# Substitutions in a minibinder against a DUF3299 protein

The target was a DUF3299 domain-containing protein from Betaproteobacteria. Every structure and outcome here came from computational prediction, and none from experiment.

Target sequence: MRPALPSIAPISRRLLTGLALALLSLGALAQGSKAADYPEIQWEELVPRDWNPADSFRDLQHLAGLPDSDDRVQELYDRMRKVWDEAPTVPQLEGKAVKIPGFIVPLEGNANGLREFLLVPYFGACIHTPPPPANQIILVRSKTPLKGFETMSAVWVSGTLGRERKGSDMGVSGYSLQAARVVKYTGK

Starting design: MSEFFKEYLSIFININVGPFLMELKEKGKTKAEIYEALIELHTLMSKGKYTAESVFKVFEKYKQ

Co-folded model of the target and the binder:
Amino acid sequence: MRPALPSIAPISRRLLTGLALALLSLGALAQGSKAADYPEIQWEELVPRDWNPADSFRDLQHLAGLPDSDDRVQELYDRMRKVWDEAPTVPQLEGKAVKIPGFIVPLEGNANGLREFLLVPYFGACIHTPPPPANQIILVRSKTPLKGFETMSAVWVSGTLGRERKGSDMGVSGYSLQAARVVKYTGK
Amino acid sequence: MSEFFKEYLSIFININVGPFLMELKEKGKTKAEIYEALIELHTLMSKGKYTAESVFKVFEKYKQ
Repeated sequence: MRPALPSIAPISRRLLTGLALALLSLGALAQGSKAADYPEIQWEELVPRDWNPADSFRDLQHLAGLPDSDDRVQELYDRMRKVWDEAPTVPQLEGKAVKIPGFIVPLEGNANGLREFLLVPYFGACIHTPPPPANQIILVRSKTPLKGFETMSAVWVSGTLGRERKGSDMGVSGYSLQAARVVKYTGK
Repeated sequence: MSEFFKEYLSIFININVGPFLMELKEKGKTKAEIYEALIELHTLMSKGKYTAESVFKVFEKYKQ
């Protein structure tokens, strides 16, 4: 009667130990590369708590009865643009992984798809109404061209948020986002 | 539960602001009315402590 397996254990243990360490290392690397969880952030969280834009308009209230040609209506608009285009951002949000819903305003793309767009909090912003405050506009950049997304498409955008003030024909963004994912918003 | 309500409310408001502003334009509201509505909405939302009722009060105020 022969136990025919005396020598496999040393090789098996060394191979298993090496494979286990390699798999743990690969698992750690894979876990690390998939650790980019994108917690949802609200548009309100992009606004510094000590910023109160209404304070800048105290002397221009109650103009609703005036014709559009009134100089004070133009002054209200000009001040709204200045205050909103200079809207402050939250320093602590720099480099944060986030997910946020919004509407697409195309800026740059080609036949392969959209590469650069503004994300805005409500339908028609920048297109049918004046641009929102800069802290309510995100410049989204995608390394991979995005197909099937049109002006005012409702989307979720996931990626790395940054503080970057940039002017465009469509408005001033106070934030940028390096997109990891853009998917259609299918909320009920 | 309060987190679910906040998330749902914020999404609801963001979807409805655009149609509200288009309605004001269709009703022939002045530029001042539209600018004041926008300023009031963004001021309210910047505080992070708004309700569906407070947003709808702004909508009703400017629709008249």

This helical, 64-residue minibinder had no reliably predicted placement on the target. It served as the initial working design, the reference for each new mutant.

## 1. Position 4

The mutant carried F to I at position 4, in the binder's first helix. Predicted affinity was reduced. Neither version docked convincingly, so contacts offered no explanation.

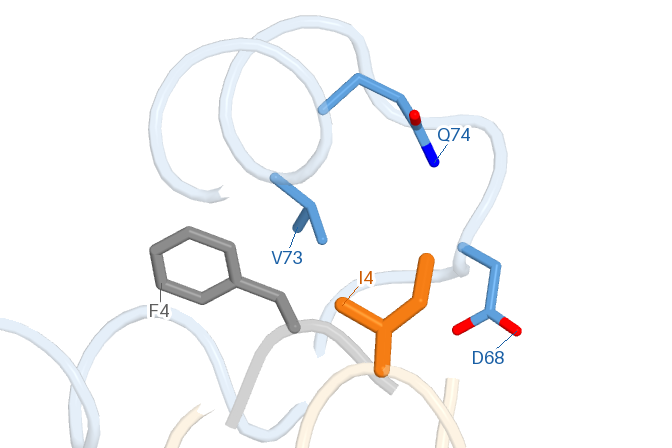
F to I at position 4 near target D68, V73 and Q74, with the old side chain overlaid in gray, the new in orange and target residues in blue. Only one of the repeated predictions is pictured each time, with dashes for its possible hydrogen bonds; the text follows the consensus of the predictions, so the two can differ.

## 2. Positions 15 and 35

I to V at position 15 (first helix) accompanied Y to Q at position 35 (second helix). What the pair did was reduce predicted binding. Placement remained uncertain.

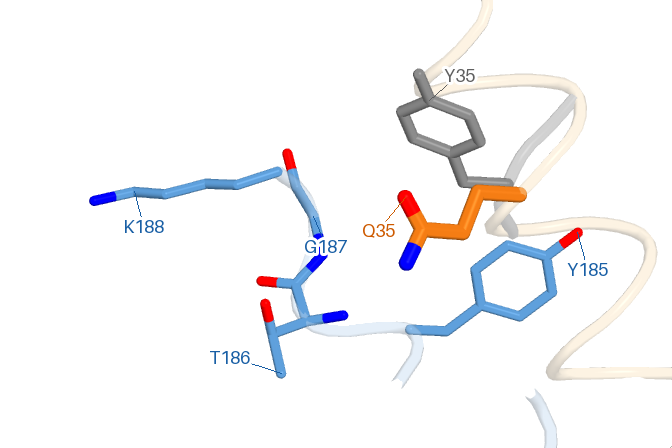
Y to Q at position 35, overlaid near target Y185 through K188.

## 3. Position 35

Y to N at position 35 was tested alone. With this substitution, affinity was expected to fall. No dependable interface emerged to show why.

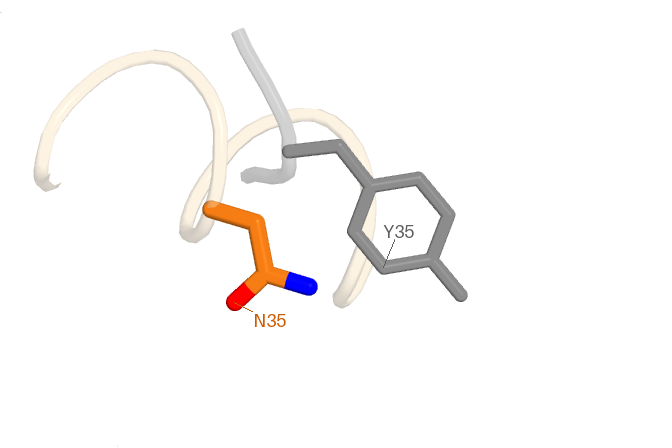
Y to N at position 35, overlaid, with no target residue close enough to draw.

## 4. Positions 31 and 47

The second helix received K to N at positions 31 and 47. Modelled affinity declined. Two positive charges were gone, and docking stayed unresolved.

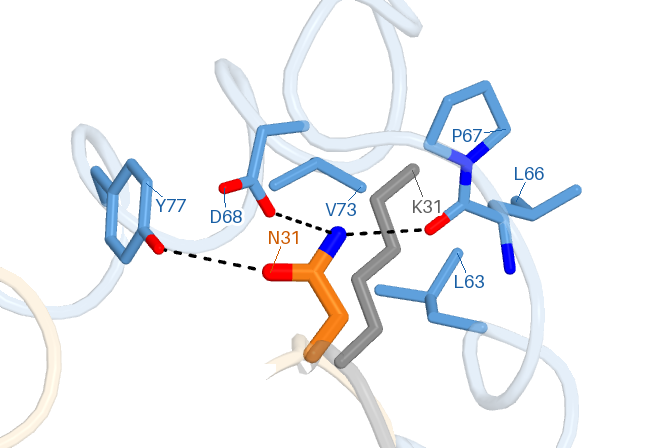
K to N at position 31, overlaid near target D68, V73 and Y77.

## 5. Positions 14, 25 and 35

This mutant combined N to L at position 14, K to H at position 25 and Y to W at position 35, spanning both helices. The effect was weaker predicted binding, again without a settled orientation.

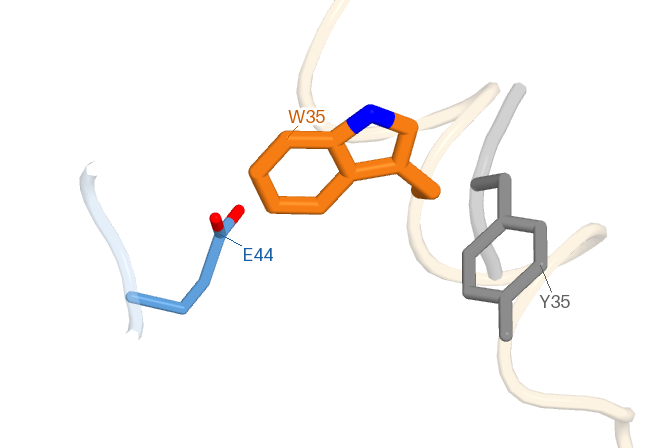
Y to W at position 35, overlaid near target E44.

## 6. Positions 39, 43 and 50

I to F at position 39 and T to I at position 43 (second helix) joined Y to R at position 50 (loop). With these, affinity was predicted to fall. Placement was still doubtful, and the starting sequence remained the working design.

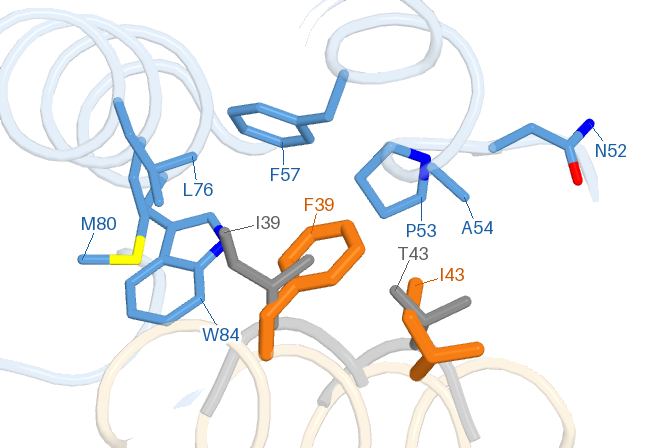
I to F at position 39 and T to I at position 43, near target A54, F57 and W84.

## 7. Positions 7, 8 and 36

E to K at position 7 and Y to F at position 8 (first helix) came with E to F at position 36 (second helix). Predicted affinity improved greatly, and this became the working design.

A defined interface appeared. Binder K7 formed a salt bridge with target E40, F8 grazed target Y185, and F36 lay against target L60, Q61, A64 and L76. Replacing glutamates beside an acidic residue and a largely hydrophobic patch plausibly helped, though no substitution was isolated.

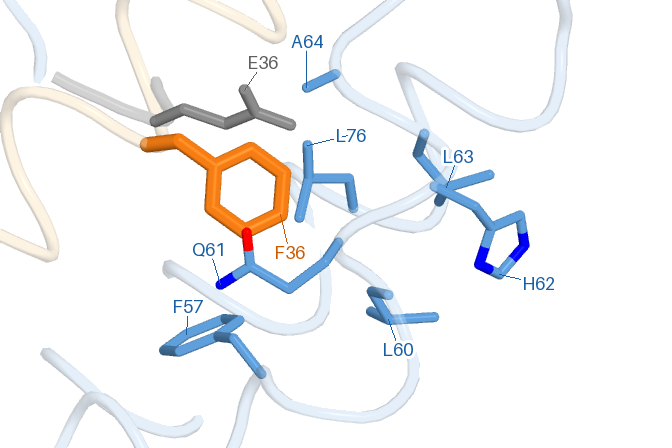
E to F at position 36, among target L60, Q61, A64 and L76.

## 8. Position 14

N to L at position 14 replaced a residue that touched target P121 and Y122 and hydrogen-bonded to the backbones of P121 and F123. It left predicted binding essentially as it was and was not kept. Binder L14 met target P101, F103 and Y185, perhaps trading hydrogen bonds for comparable hydrophobic contact.

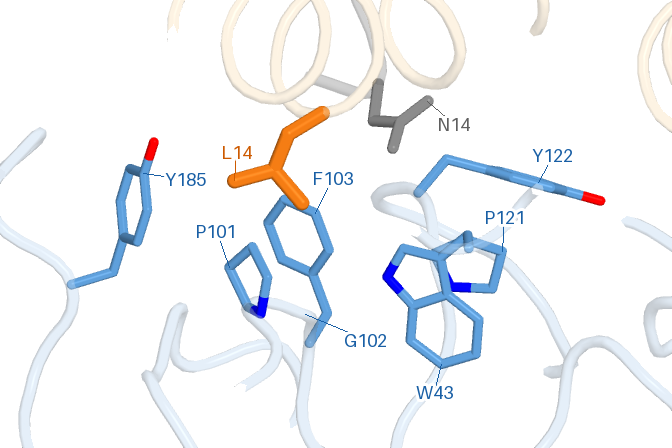
N to L at position 14, near target P101, F103, P121 and Y185.

## 9. Position 36

F to V at position 36 removed the ring lying against target L60, Q61, A64 and L76. With valine, affinity was expected to hold about steady, and F36 stayed. Valine still reached target L60 and A64, suggesting that a smaller hydrophobic group sufficed.

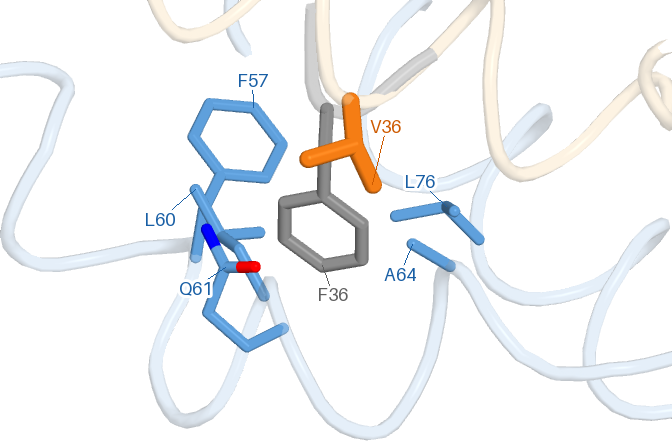
F to V at position 36, beside target L60, A64 and L76.

## 10. Positions 35 and 39

Y to Q at position 35 accompanied I to R at position 39. Binder Y35 had contacted target L76, Y77, M80 and P130, and I39 target F57 and W84. Predicted affinity dropped sharply, and the mutant was discarded. Reliable docking vanished, probably because polar or charged groups suited this hydrophobic surface poorly.

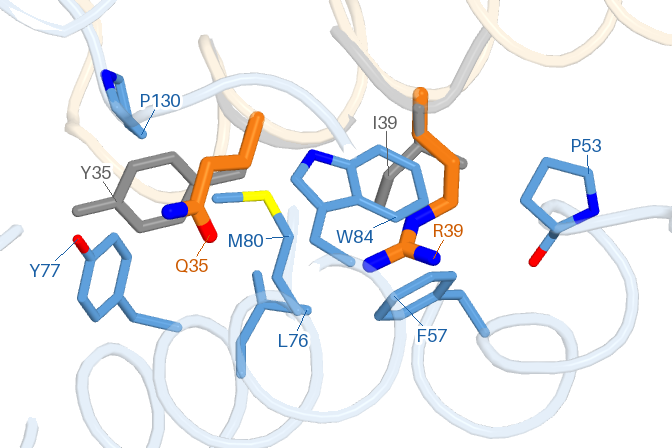
Y to Q at position 35 and I to R at position 39, overlaid on the earlier pose near target F57, M80 and W84.

## 11. Positions 7, 39 and 50

The substitutions were K to F at position 7, I to V at position 39 and Y to I at position 50. The old residues had touched target E40, F57 with W84, and E44, respectively. Together the changes reduced modelled binding and were dropped.

Binder V39 retained its partners and added target M80, but F7 and I50 found no stable contact. Losing the salt bridge or the loop contact may have mattered.

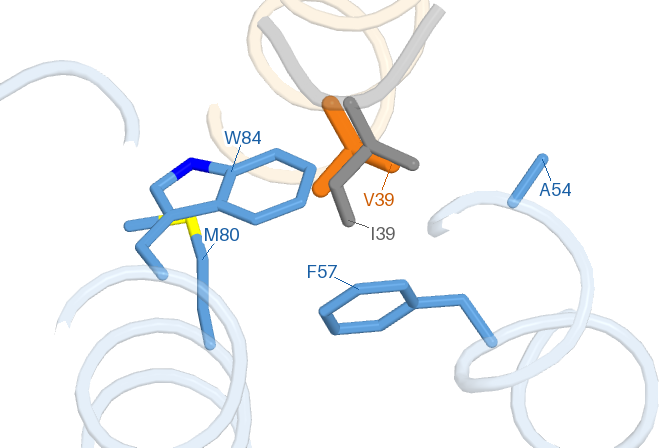
I to V at position 39, near target F57, M80 and W84.

## 12. Positions 11 and 50

I to R at position 11 (first helix) came with Y to F at position 50. Binder I11 had rested on target P101 and Y185, and Y50 on target E44. With both changes, affinity was predicted to rise, and the working design adopted them.

Binder R11 contacted target W156 and formed a salt bridge with target E40, while F50 stayed against target E44. The added charge pairing was a plausible contributor, though untested alone.

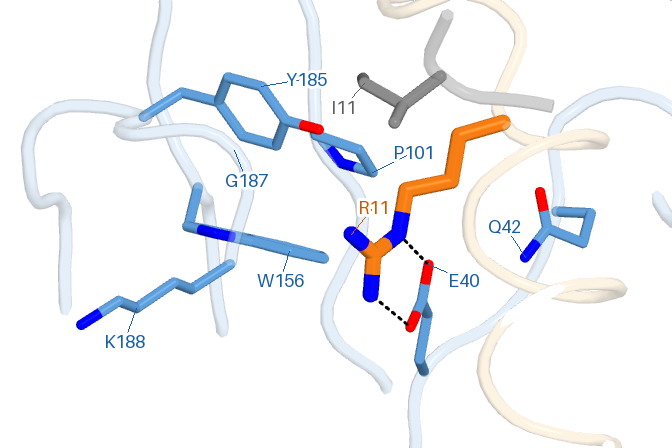
I to R at position 11, overlaid near target E40, W156 and Y185.

## 13. Positions 34 and 48

I to L at position 34 (second helix) joined G to E at position 48 (loop). Binder I34 had no consistent target partner, and G48 only brushed target R49. Computed affinity was reduced, so neither was kept. Neither new residue engaged the target steadily, leaving the cause unclear, although binder S46 lost its packing against target W51.

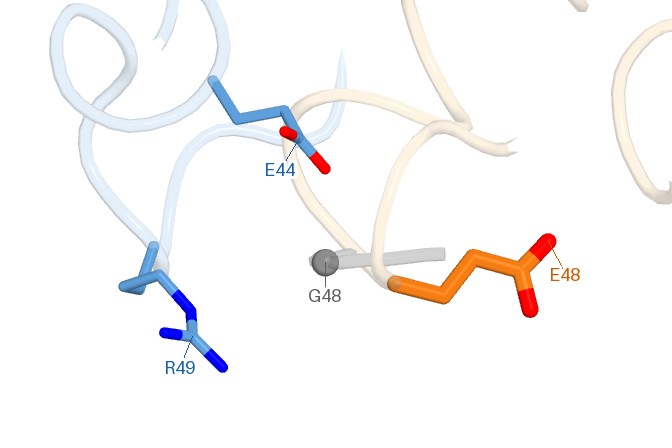
G to E at position 48, near target E44 and R49.

## 14. Position 45

M to K at position 45 altered a second-helix residue that touched target W43, E44, V47 and Q136. It boosted predicted binding and entered the working design.

Binder K45 kept contact with target E44 and V47, preserved a backbone hydrogen bond to target R49, and gained a hydrogen bond to target Q136. Lysine probably suited this mixed surface by offering a nonpolar stem and a charged tip.

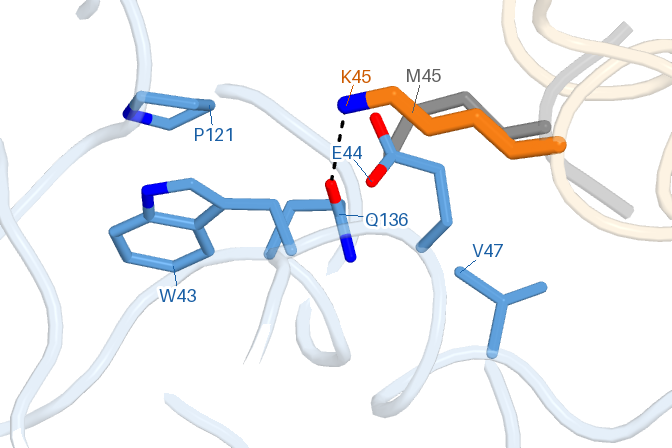
M to K at position 45, among target E44, V47 and Q136.

## 15. Positions 42, 43 and 48

This mutant carried H to Q at position 42, T to F at position 43 and G to Y at position 48. In the second helix, binder H42 had touched target W84 and P133, and T43 target P53 and A54, while loop residue G48 skimmed target R49. With these changes, affinity was expected to fall, and none was retained.

All three new residues made contact, but F43 lacked threonine's hydrogen bond to the target A54 backbone, one possible cause.

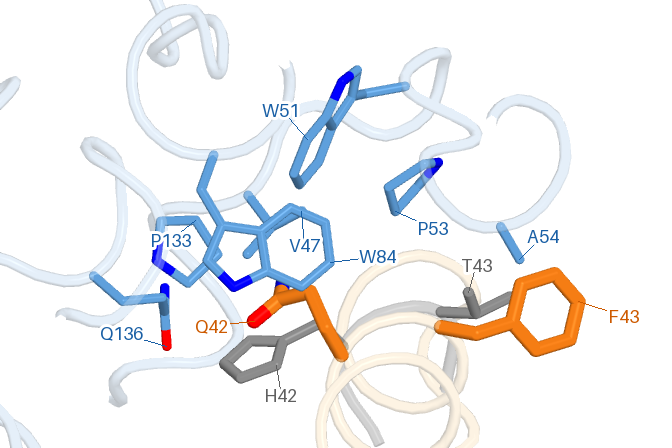
H to Q at position 42 and T to F at position 43, near target W51, A54, W84 and P133.

## 16. Position 50

F to S at position 50 removed the loop's ring from target E44. Predicted affinity was greatly reduced, and F50 stayed. Serine scarcely reached that glutamate, and binder K6 and K7 lost contacts with target Q42 and E40, respectively. An aromatic ring here may have steadied the wider interface.

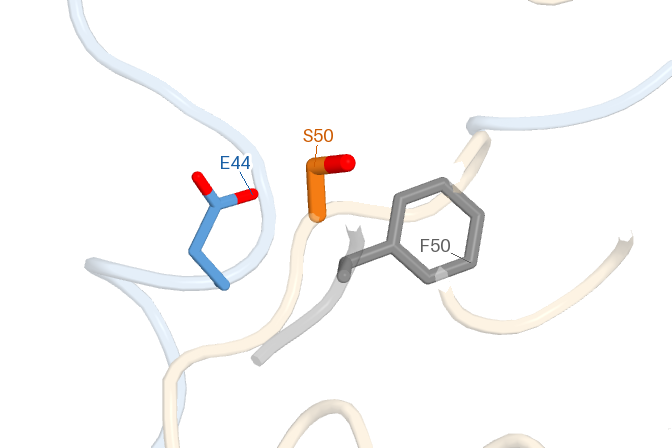
F to S at position 50, overlaid beside target E44.

## 17. Position 17

V to I at position 17 enlarged a first-helix residue resting on target Y122. It left modelled binding about the same and was not adopted. Isoleucine met the same tyrosine, so the extra carbon apparently added little.

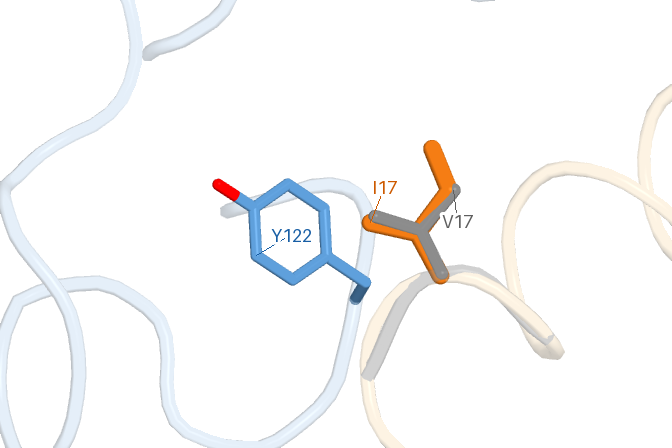
V to I at position 17, beside target Y122.

## 18. Position 14

N to M at position 14 replaced an asparagine that now touched target W43 and P121 and hydrogen-bonded to target E44. With methionine, affinity was predicted to fall steeply, so N14 stayed.

Binder M14 contacted target P101 and P121 without that hydrogen bond, and binder R11 lost its hold on target Y185. Leucine had been tolerated before the E44 bond appeared, so the cost may have depended on the newer interface or on methionine's shape.

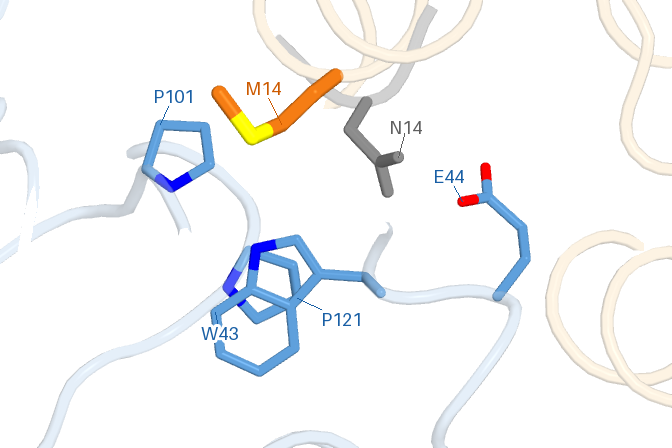
N to M at position 14, near target W43, E44, P101 and P121.

## The final design

Mutant 14 was the best overall: MSEFFKKFLSRFININVGPFLMELKEKGKTKAEIYFALIELHTLKSKGKFTAESVFKVFEKYKQ

It carried K7, F8, R11, F36, K45 and F50 as changes from the start, with a confidently modelled interface and far better predicted binding.

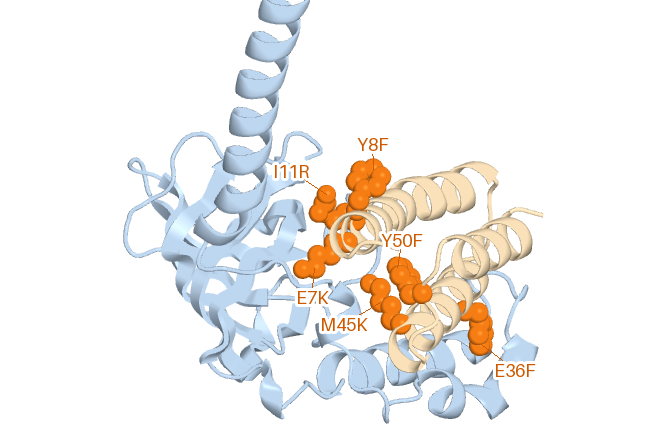
The final complex, with the target pale blue, the binder pale orange and side chains differing from the start as orange spheres.

## What the target wanted

On the binder's first helix, the predictions favored designs with positive residues at 7 and 11 near target E40, and asparagine at 14 once it bonded to target E44. On the second, they favored hydrophobic residues at 35, 36 and 39 against the target surface around F57, L60, L76 and M80. Size was somewhat flexible at 36, as at 17.

Single substitutions supported lysine at 45 near target Q136 and an aromatic ring at 50 against target E44. The predictions disfavored serine at 50 and methionine at 14. Less specifically, they argued against combinations that made 35 and 39 polar or removed binder T43's hydrogen bond.